User: A loop glutamate, flanked by an aspartate and a phenylalanine, marks the site on my target, a peptidase M23 domain-containing protein from Enterobacteriaceae.

Target sequence: MNQRGVVLHHEHRIGYVIIRDEFGNHTVVKLLTGSDIERGDVIVGFLHGEGDQTFHNETQDVSLDVHIQGHGLSEDATIQMIQKAH

Starting minibinder: MTEEERRFTDEEYVYVQGMLELLRRMRERGDPKLREKAREYLETVRRAETVSERAKEYWERKMEEILR

How do they meet?

Advisor: That glutamate, target Glu22, meets binder Tyr15, Thr44, Arg47, Ala48 and Glu49. The binder's second helix lies across the target's strands, and its third faces target Arg4 and Glu58. All structures and binding outcomes here are computed predictions, not measurements. Each variant carries substitutions in the template, the best binder so far.

User: So if I introduce Glu11 to Arg and Ala48 to Gly, does binding go down?

Advisor: No, it is predicted to hold steady, and the template stays. Position 11 loses its salt bridge to target Arg20, and position 48 leaves target Glu22. The binder docks differently, which may offset those losses.

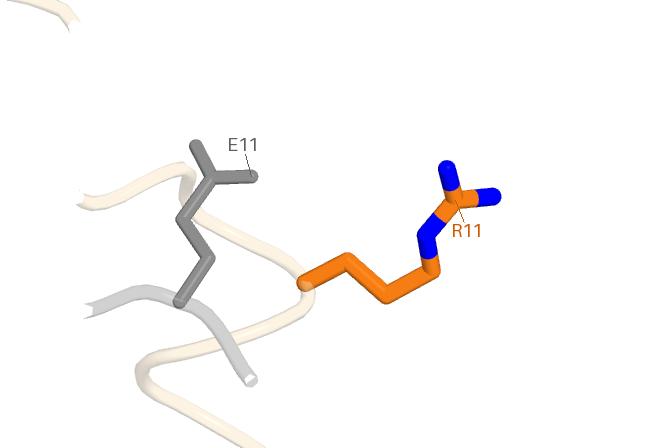
Glu11 to Arg, with the old binder laid onto the new pose: old side chain gray, new orange, and target residues, blue elsewhere, too distant to draw. Dashes in these pictures mark polar contacts in a single prediction; the text goes by what most predictions agree on, which may be fewer bonds.

User: Would Arg7 to Tyr and Arg25 to Gln tighten or loosen the grip?

Advisor: Loosen it, by prediction. Binder Arg7 has no lasting target contact and Arg25 only grazes target Thr59, yet the variant cannot be placed reliably. The contacts don't explain this.

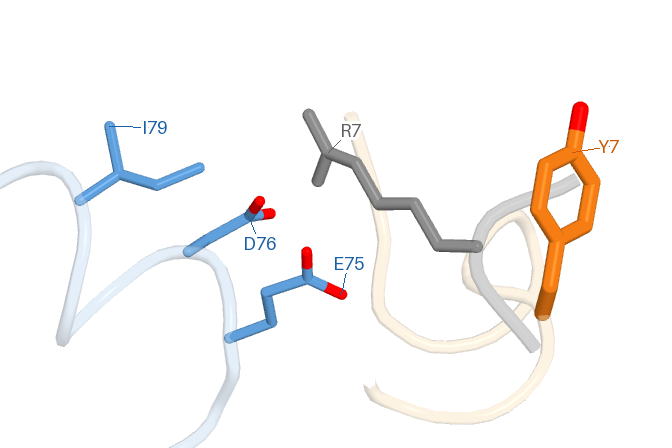
Arg7 to Tyr, laid onto the earlier pose, with target Glu75, Asp76 and Ile79.

User: What is your verdict on Tyr15 to Phe with Arg47 to His: help, hindrance or neither?

Advisor: Neither, as modelled, so the template stands. Phe keeps the packing on target Val6, Asp21 and Glu22. The hydroxyl's hydrogen bond and the arginine's salt bridge, both to target Glu22, seem dispensable here.

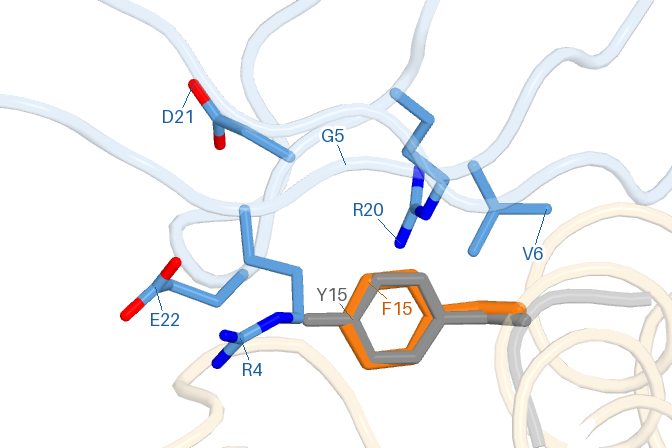
Tyr15 to Phe, with target Val6, Asp21 and Glu22.

User: Should the variant with Glu21 to Arg and Leu22 to Val bind worse than the template?

Advisor: No, it is predicted to bind far better, and both substitutions carry forward. On the second helix, Arg21 now brushes target Arg39, Gly40 and Asp41, while Val22 keeps target Val42 and Thr59. Binder Tyr15 gains a hydrogen bond to target Arg4's backbone. A positive charge near the aspartate and a smaller neighbor may seat the helix better, though their effects aren't separated.

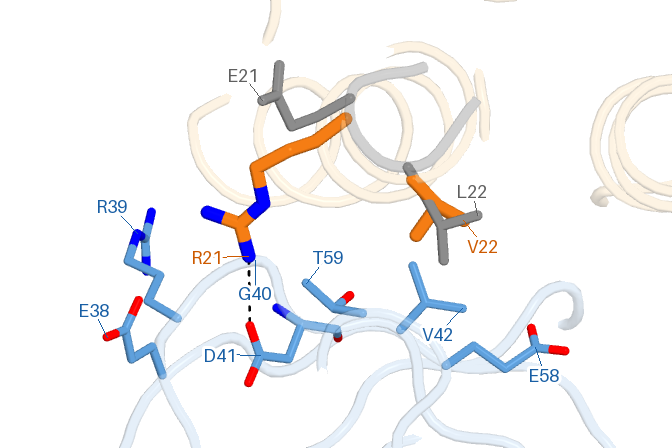
Glu21 to Arg and Leu22 to Val, with target Arg39, Asp41, Val42 and Thr59.

User: If I introduce Val22 to Tyr and Ala48 to Lys, does binding go down?

Advisor: Yes, predicted binding drops sharply, with no dependable docking. Tyrosine may be too large for valine's place against target Val42 and Thr59, but the lysine could also contribute.

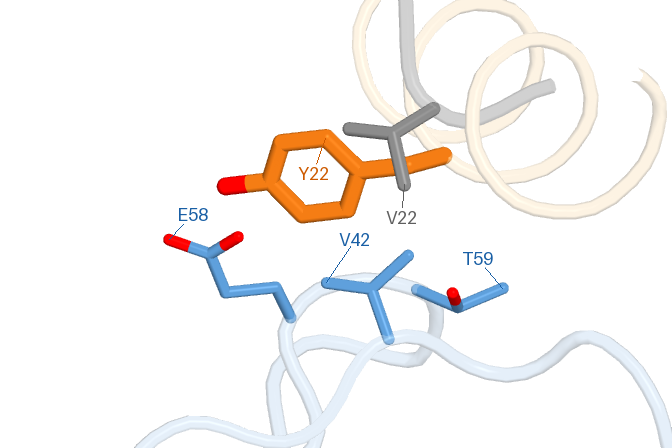
Val22 to Tyr, with target Val42, Glu58 and Thr59.

User: Would Ala48 to Lys with Thr50 to Met tighten or loosen the grip?

Advisor: Loosen it greatly, as computed. In the binder's loop, Lys48 gains a salt bridge to target Glu22, but position 50 loses its hydrogen bond to target Arg20. The binder shifts, and its Glu11 stops packing against target Leu8 and Arg20. The new charge pair apparently cannot compensate.

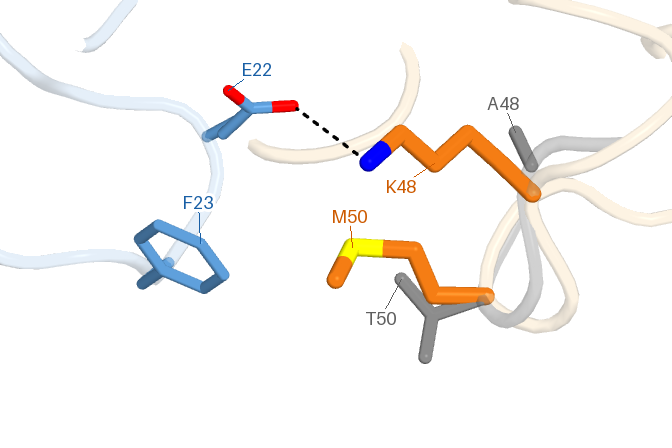
Ala48 to Lys and Thr50 to Met, with target Glu22 and Phe23 and the old binder laid onto the new pose.

User: Is Val22 to Asn with Lys37 to Arg a help or a hindrance?

Advisor: A large predicted hindrance. Binder Asn22 keeps target Thr59 but loses target Val42, while Arg37, on the third helix, touches target Glu58 without lysine's salt bridge. Either loss could matter.

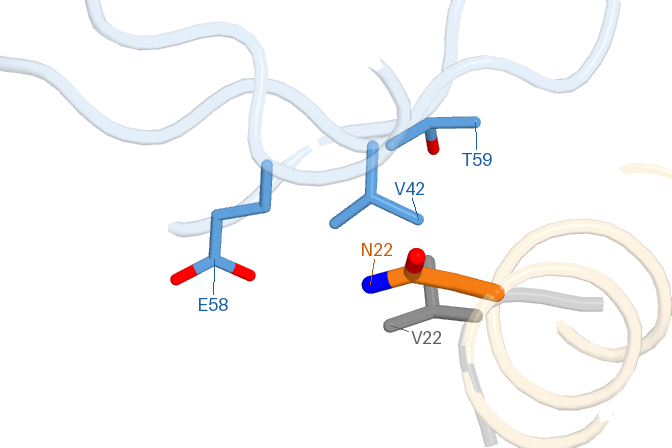
Val22 to Asn, with target Val42, Glu58 and Thr59.

User: Should Tyr15 to Leu with Glu49 to Asn bind worse than the template?

Advisor: Yes, weaker binding is expected. Leucine reaches only target Val6, giving up the ring's broad packing and the hydrogen bonds to the target backbone. Binder Asn49 preserves its position's contacts, but neighboring Thr50 loses its bond to target Arg20.

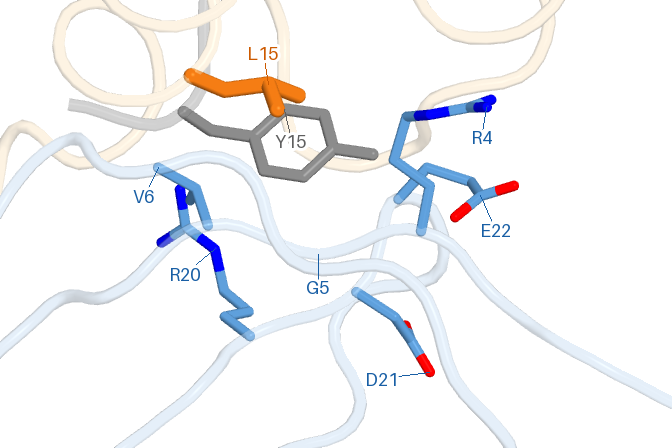
Tyr15 to Leu, with target Arg4, Val6 and Glu22.

User: If I introduce Arg21 to Gln and Arg25 to Met, does binding go down?

Advisor: Yes, steeply in the prediction. Binder Gln21 no longer reaches the patch around target Asp41, Met25 still skims target Thr59, and Tyr15 loses part of its hold. The lost charge at position 21 is a plausible cause, but it isn't isolated.

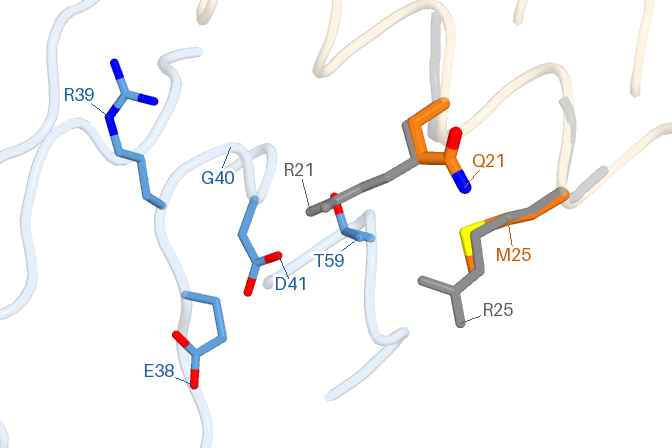
Arg21 to Gln and Arg25 to Met, with target Arg39, Asp41 and Thr59.

User: Would Tyr15 to His and Gly18 to Pro tighten or loosen the grip?

Advisor: Loosen it severely, as modelled. The binder shifts, and neither position keeps a stable contact. Proline may distort the second helix, and histidine may fill tyrosine's place poorly.

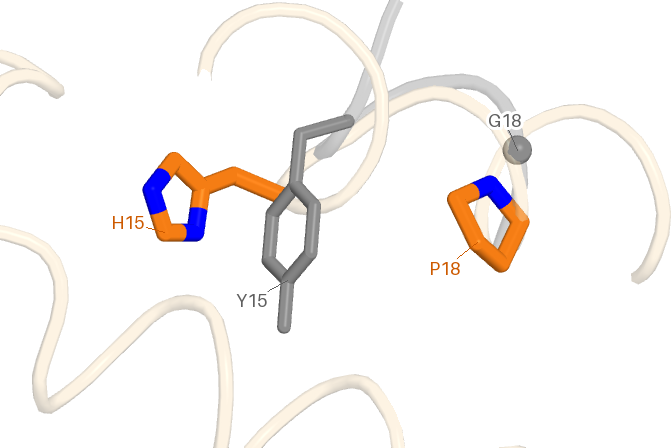
Tyr15 to His and Gly18 to Pro, with the old binder laid onto the new pose and no target residue near enough to draw.

User: What is your verdict on Gly18 to Tyr with Arg21 to Met?

Advisor: A major predicted hindrance, leaving no trustworthy arrangement. Binder Gly18 lies close to target Gly40 and Val42, where a ring may not fit. Methionine also removes the positive charge near target Asp41.

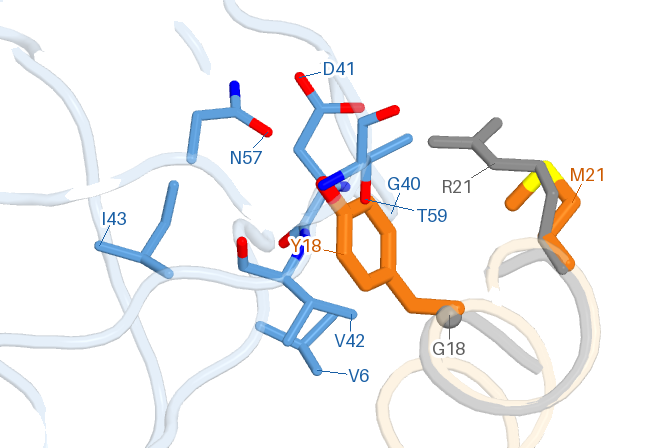
Gly18 to Tyr and Arg21 to Met, laid onto the earlier pose, with target Gly40, Asp41 and Val42.

User: Should Gly18 to Glu with Ala48 to Leu bind worse than the template?

Advisor: Yes, far worse by prediction, and its placement is uncertain. Glutamate could crowd the helix and repel target Asp41, while leucine adds bulk beside target Glu22. Either could be responsible.

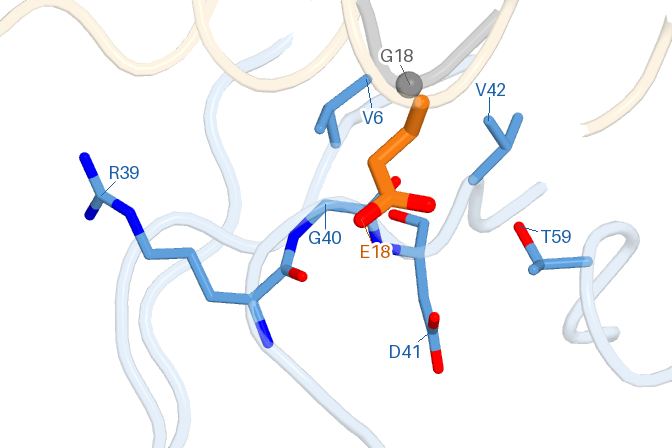
Gly18 to Glu, laid onto the earlier pose, with target Gly40, Asp41 and Val42.

User: If I introduce Tyr15 to Leu and Arg47 to Tyr, does binding go down?

Advisor: No, computed binding holds steady, and the template stays. Leucine again touches only target Val6, and position 47 loses its salt bridge to target Glu22. Binder Glu11 gains a backbone hydrogen bond to target Arg20, which may compensate. So leucine at 15 does not always carry a penalty.

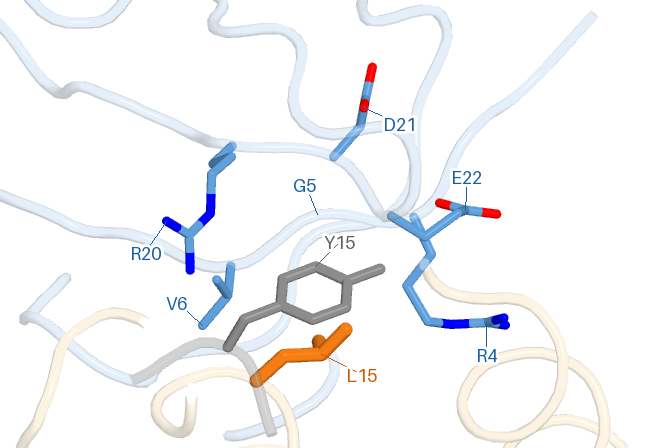
Tyr15 to Leu, with target Val6, Arg20 and Glu22.

User: Would Val51 to Ile and Trp59 to Phe tighten or loosen the grip?

Advisor: Tighten it, by prediction, making this the template. The longer Ile51 just reaches target Arg20 from the binder's loop. Position 59, on the fourth helix, stays off the interface, so any contribution there is probably through the binder's fold.

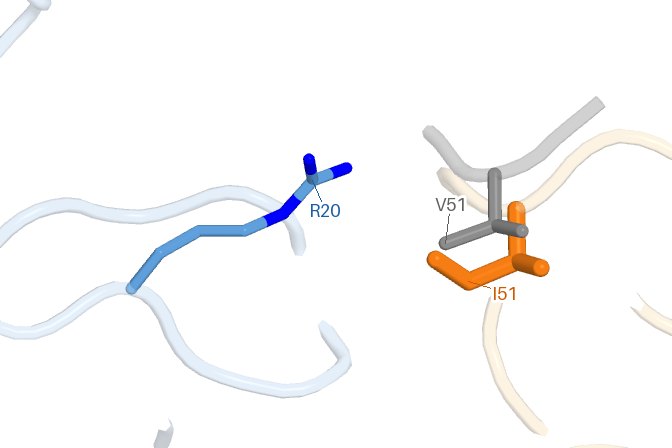
Val51 to Ile, with target Arg20.

User: Is Tyr15 to Arg with Tyr41 to Asp a help, a hindrance or neither?

Advisor: A large hindrance, as modelled, with no convincing complex. Binder Tyr15 covers target Gly5, Val6 and Arg20 through Glu22, while binder Tyr41 rests against target Arg4 and Glu58. Replacing both rings with charges probably removes too much packing.

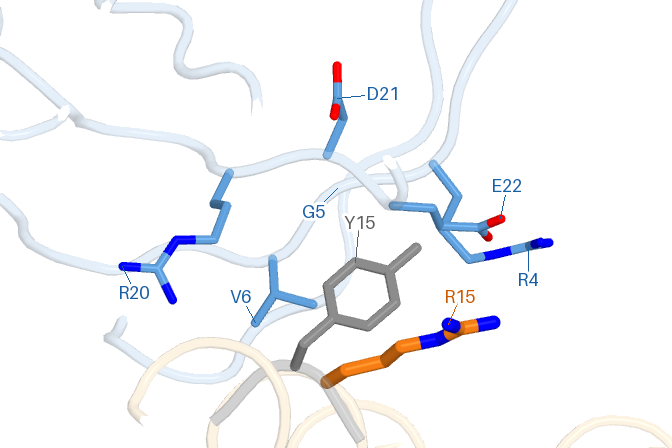
Tyr15 to Arg, with target Arg4, Val6, Arg20 and Glu22.

User: Should Val22 to Thr with Thr50 to Gly bind worse than the template?

Advisor: No, it is expected to bind better, and both carry forward. Thr22 keeps valine's branched shape and adds a hydrogen bond to target Thr59, while binder Tyr41 takes over contact with target Val42. Gly50 gives up hydrogen bonds to target Arg20 but may relax the loop. Neither earns the credit alone.

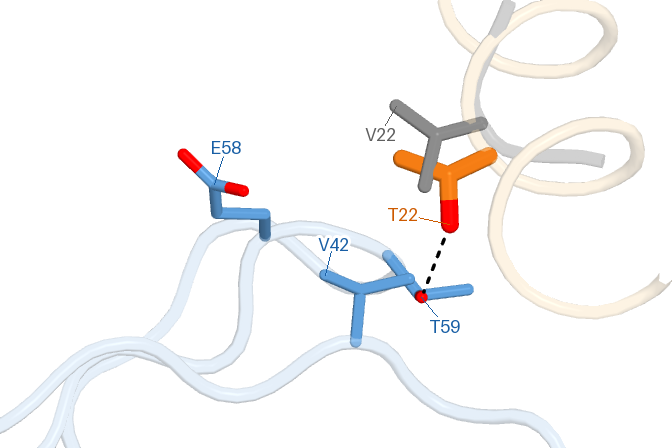
Val22 to Thr, with target Val42, Glu58 and Thr59.

User: If I introduce Thr22 to His and Lys37 to His, does binding go down?

Advisor: Yes, predicted binding drops. Binder His22 hydrogen-bonds to target Glu58's backbone instead of to Thr59, and position 37 loses its salt bridge to that glutamate. Binder Tyr15 also loses contacts, suggesting a less well seated helix.

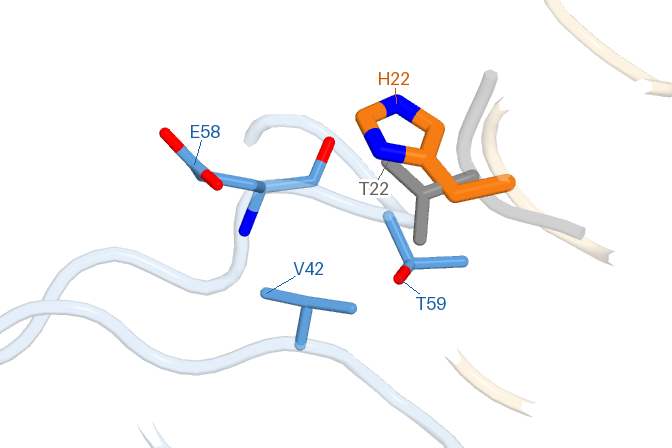
Thr22 to His, with target Val42, Glu58 and Thr59.

User: Would Arg21 to Leu and Arg25 to Lys tighten or loosen the grip?

Advisor: Loosen it greatly, as computed. The template's Arg21 forms a salt bridge with target Asp41 and hydrogen-bonds to target Arg39's backbone. Leucine does neither. Binder Lys25 still rests on target Thr59, making position 21 the likelier cause.

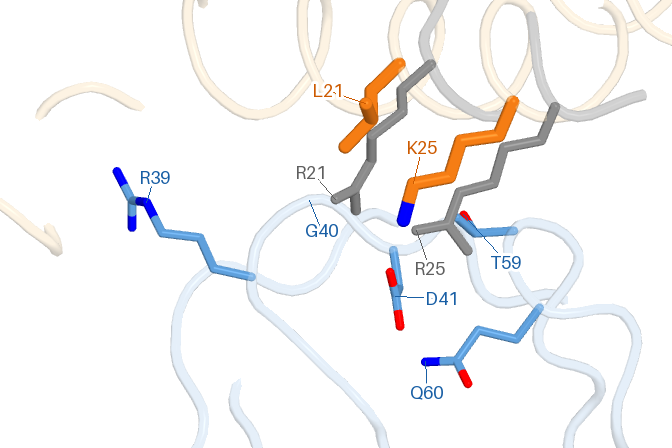
Arg21 to Leu and Arg25 to Lys, with target Arg39, Asp41 and Thr59.

User: What is your verdict on Arg25 to Asn with Glu49 to Asn?

Advisor: Neither help nor hindrance is predicted, so the template stays. Binder Asn25 touches target Thr59 more lightly. Asn49 keeps the hydrogen bonds to target Arg20 and Glu22, presumably because they use the binder's backbone.

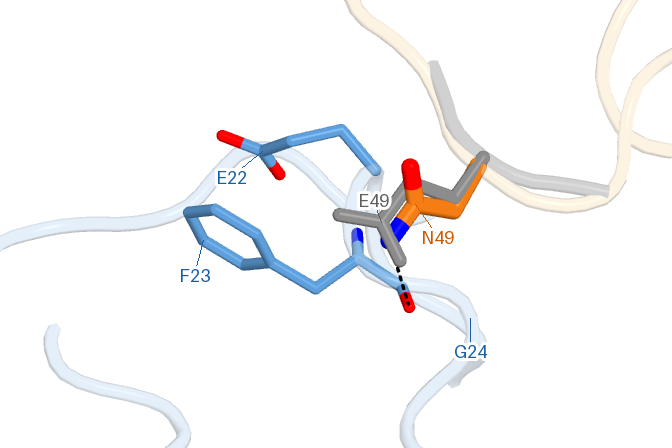
Glu49 to Asn, with target Glu22, Phe23 and Gly24.

User: Which design is best overall?

Advisor: The one carrying Glu21 to Arg, Leu22 to Thr, Thr50 to Gly, Val51 to Ile and Trp59 to Phe. It is predicted to bind far better than the start, with a confidently modelled interface.

Its sequence: MTEEERRFTDEEYVYVQGMLRTLRRMRERGDPKLREKAREYLETVRRAEGISERAKEYFERKMEEILR

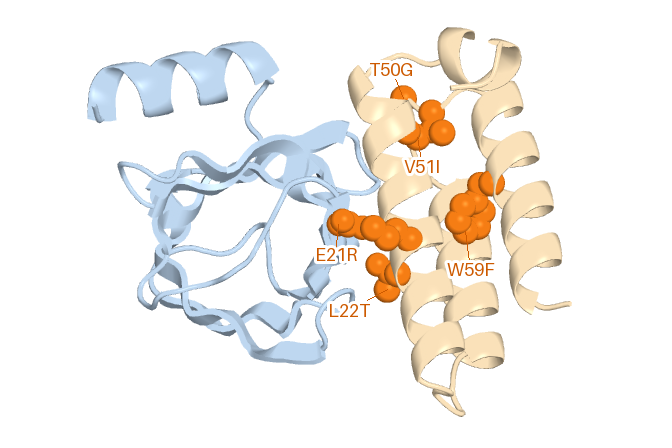
The final complex, target pale blue and binder pale orange, with side chains that differ from the start as orange spheres.

User: What does this target want from a binder?

Advisor: The predictions favor a closely seated second helix, with Arg21 facing target Asp41, a small branched Thr or Val at 22 beside target Thr59, and Gly at 18. An aromatic ring at 15 packs broadly around target Val6 and Glu22, though leucine is tolerated in one pairing. On the third helix, Lys37 and Tyr41 hold target Glu58. The binder's loop bonds through its backbone at 49, with Ile51 against target Arg20, while positions 25, 47 and 49 accept some variation.

The predictions disfavor variants with larger residues at 18 or 48, rings or Asn at 22, uncharged replacements for Arg21, or charges in place of both Tyr15 and Tyr41. Because every variant pairs two substitutions, each single-position preference remains an inference.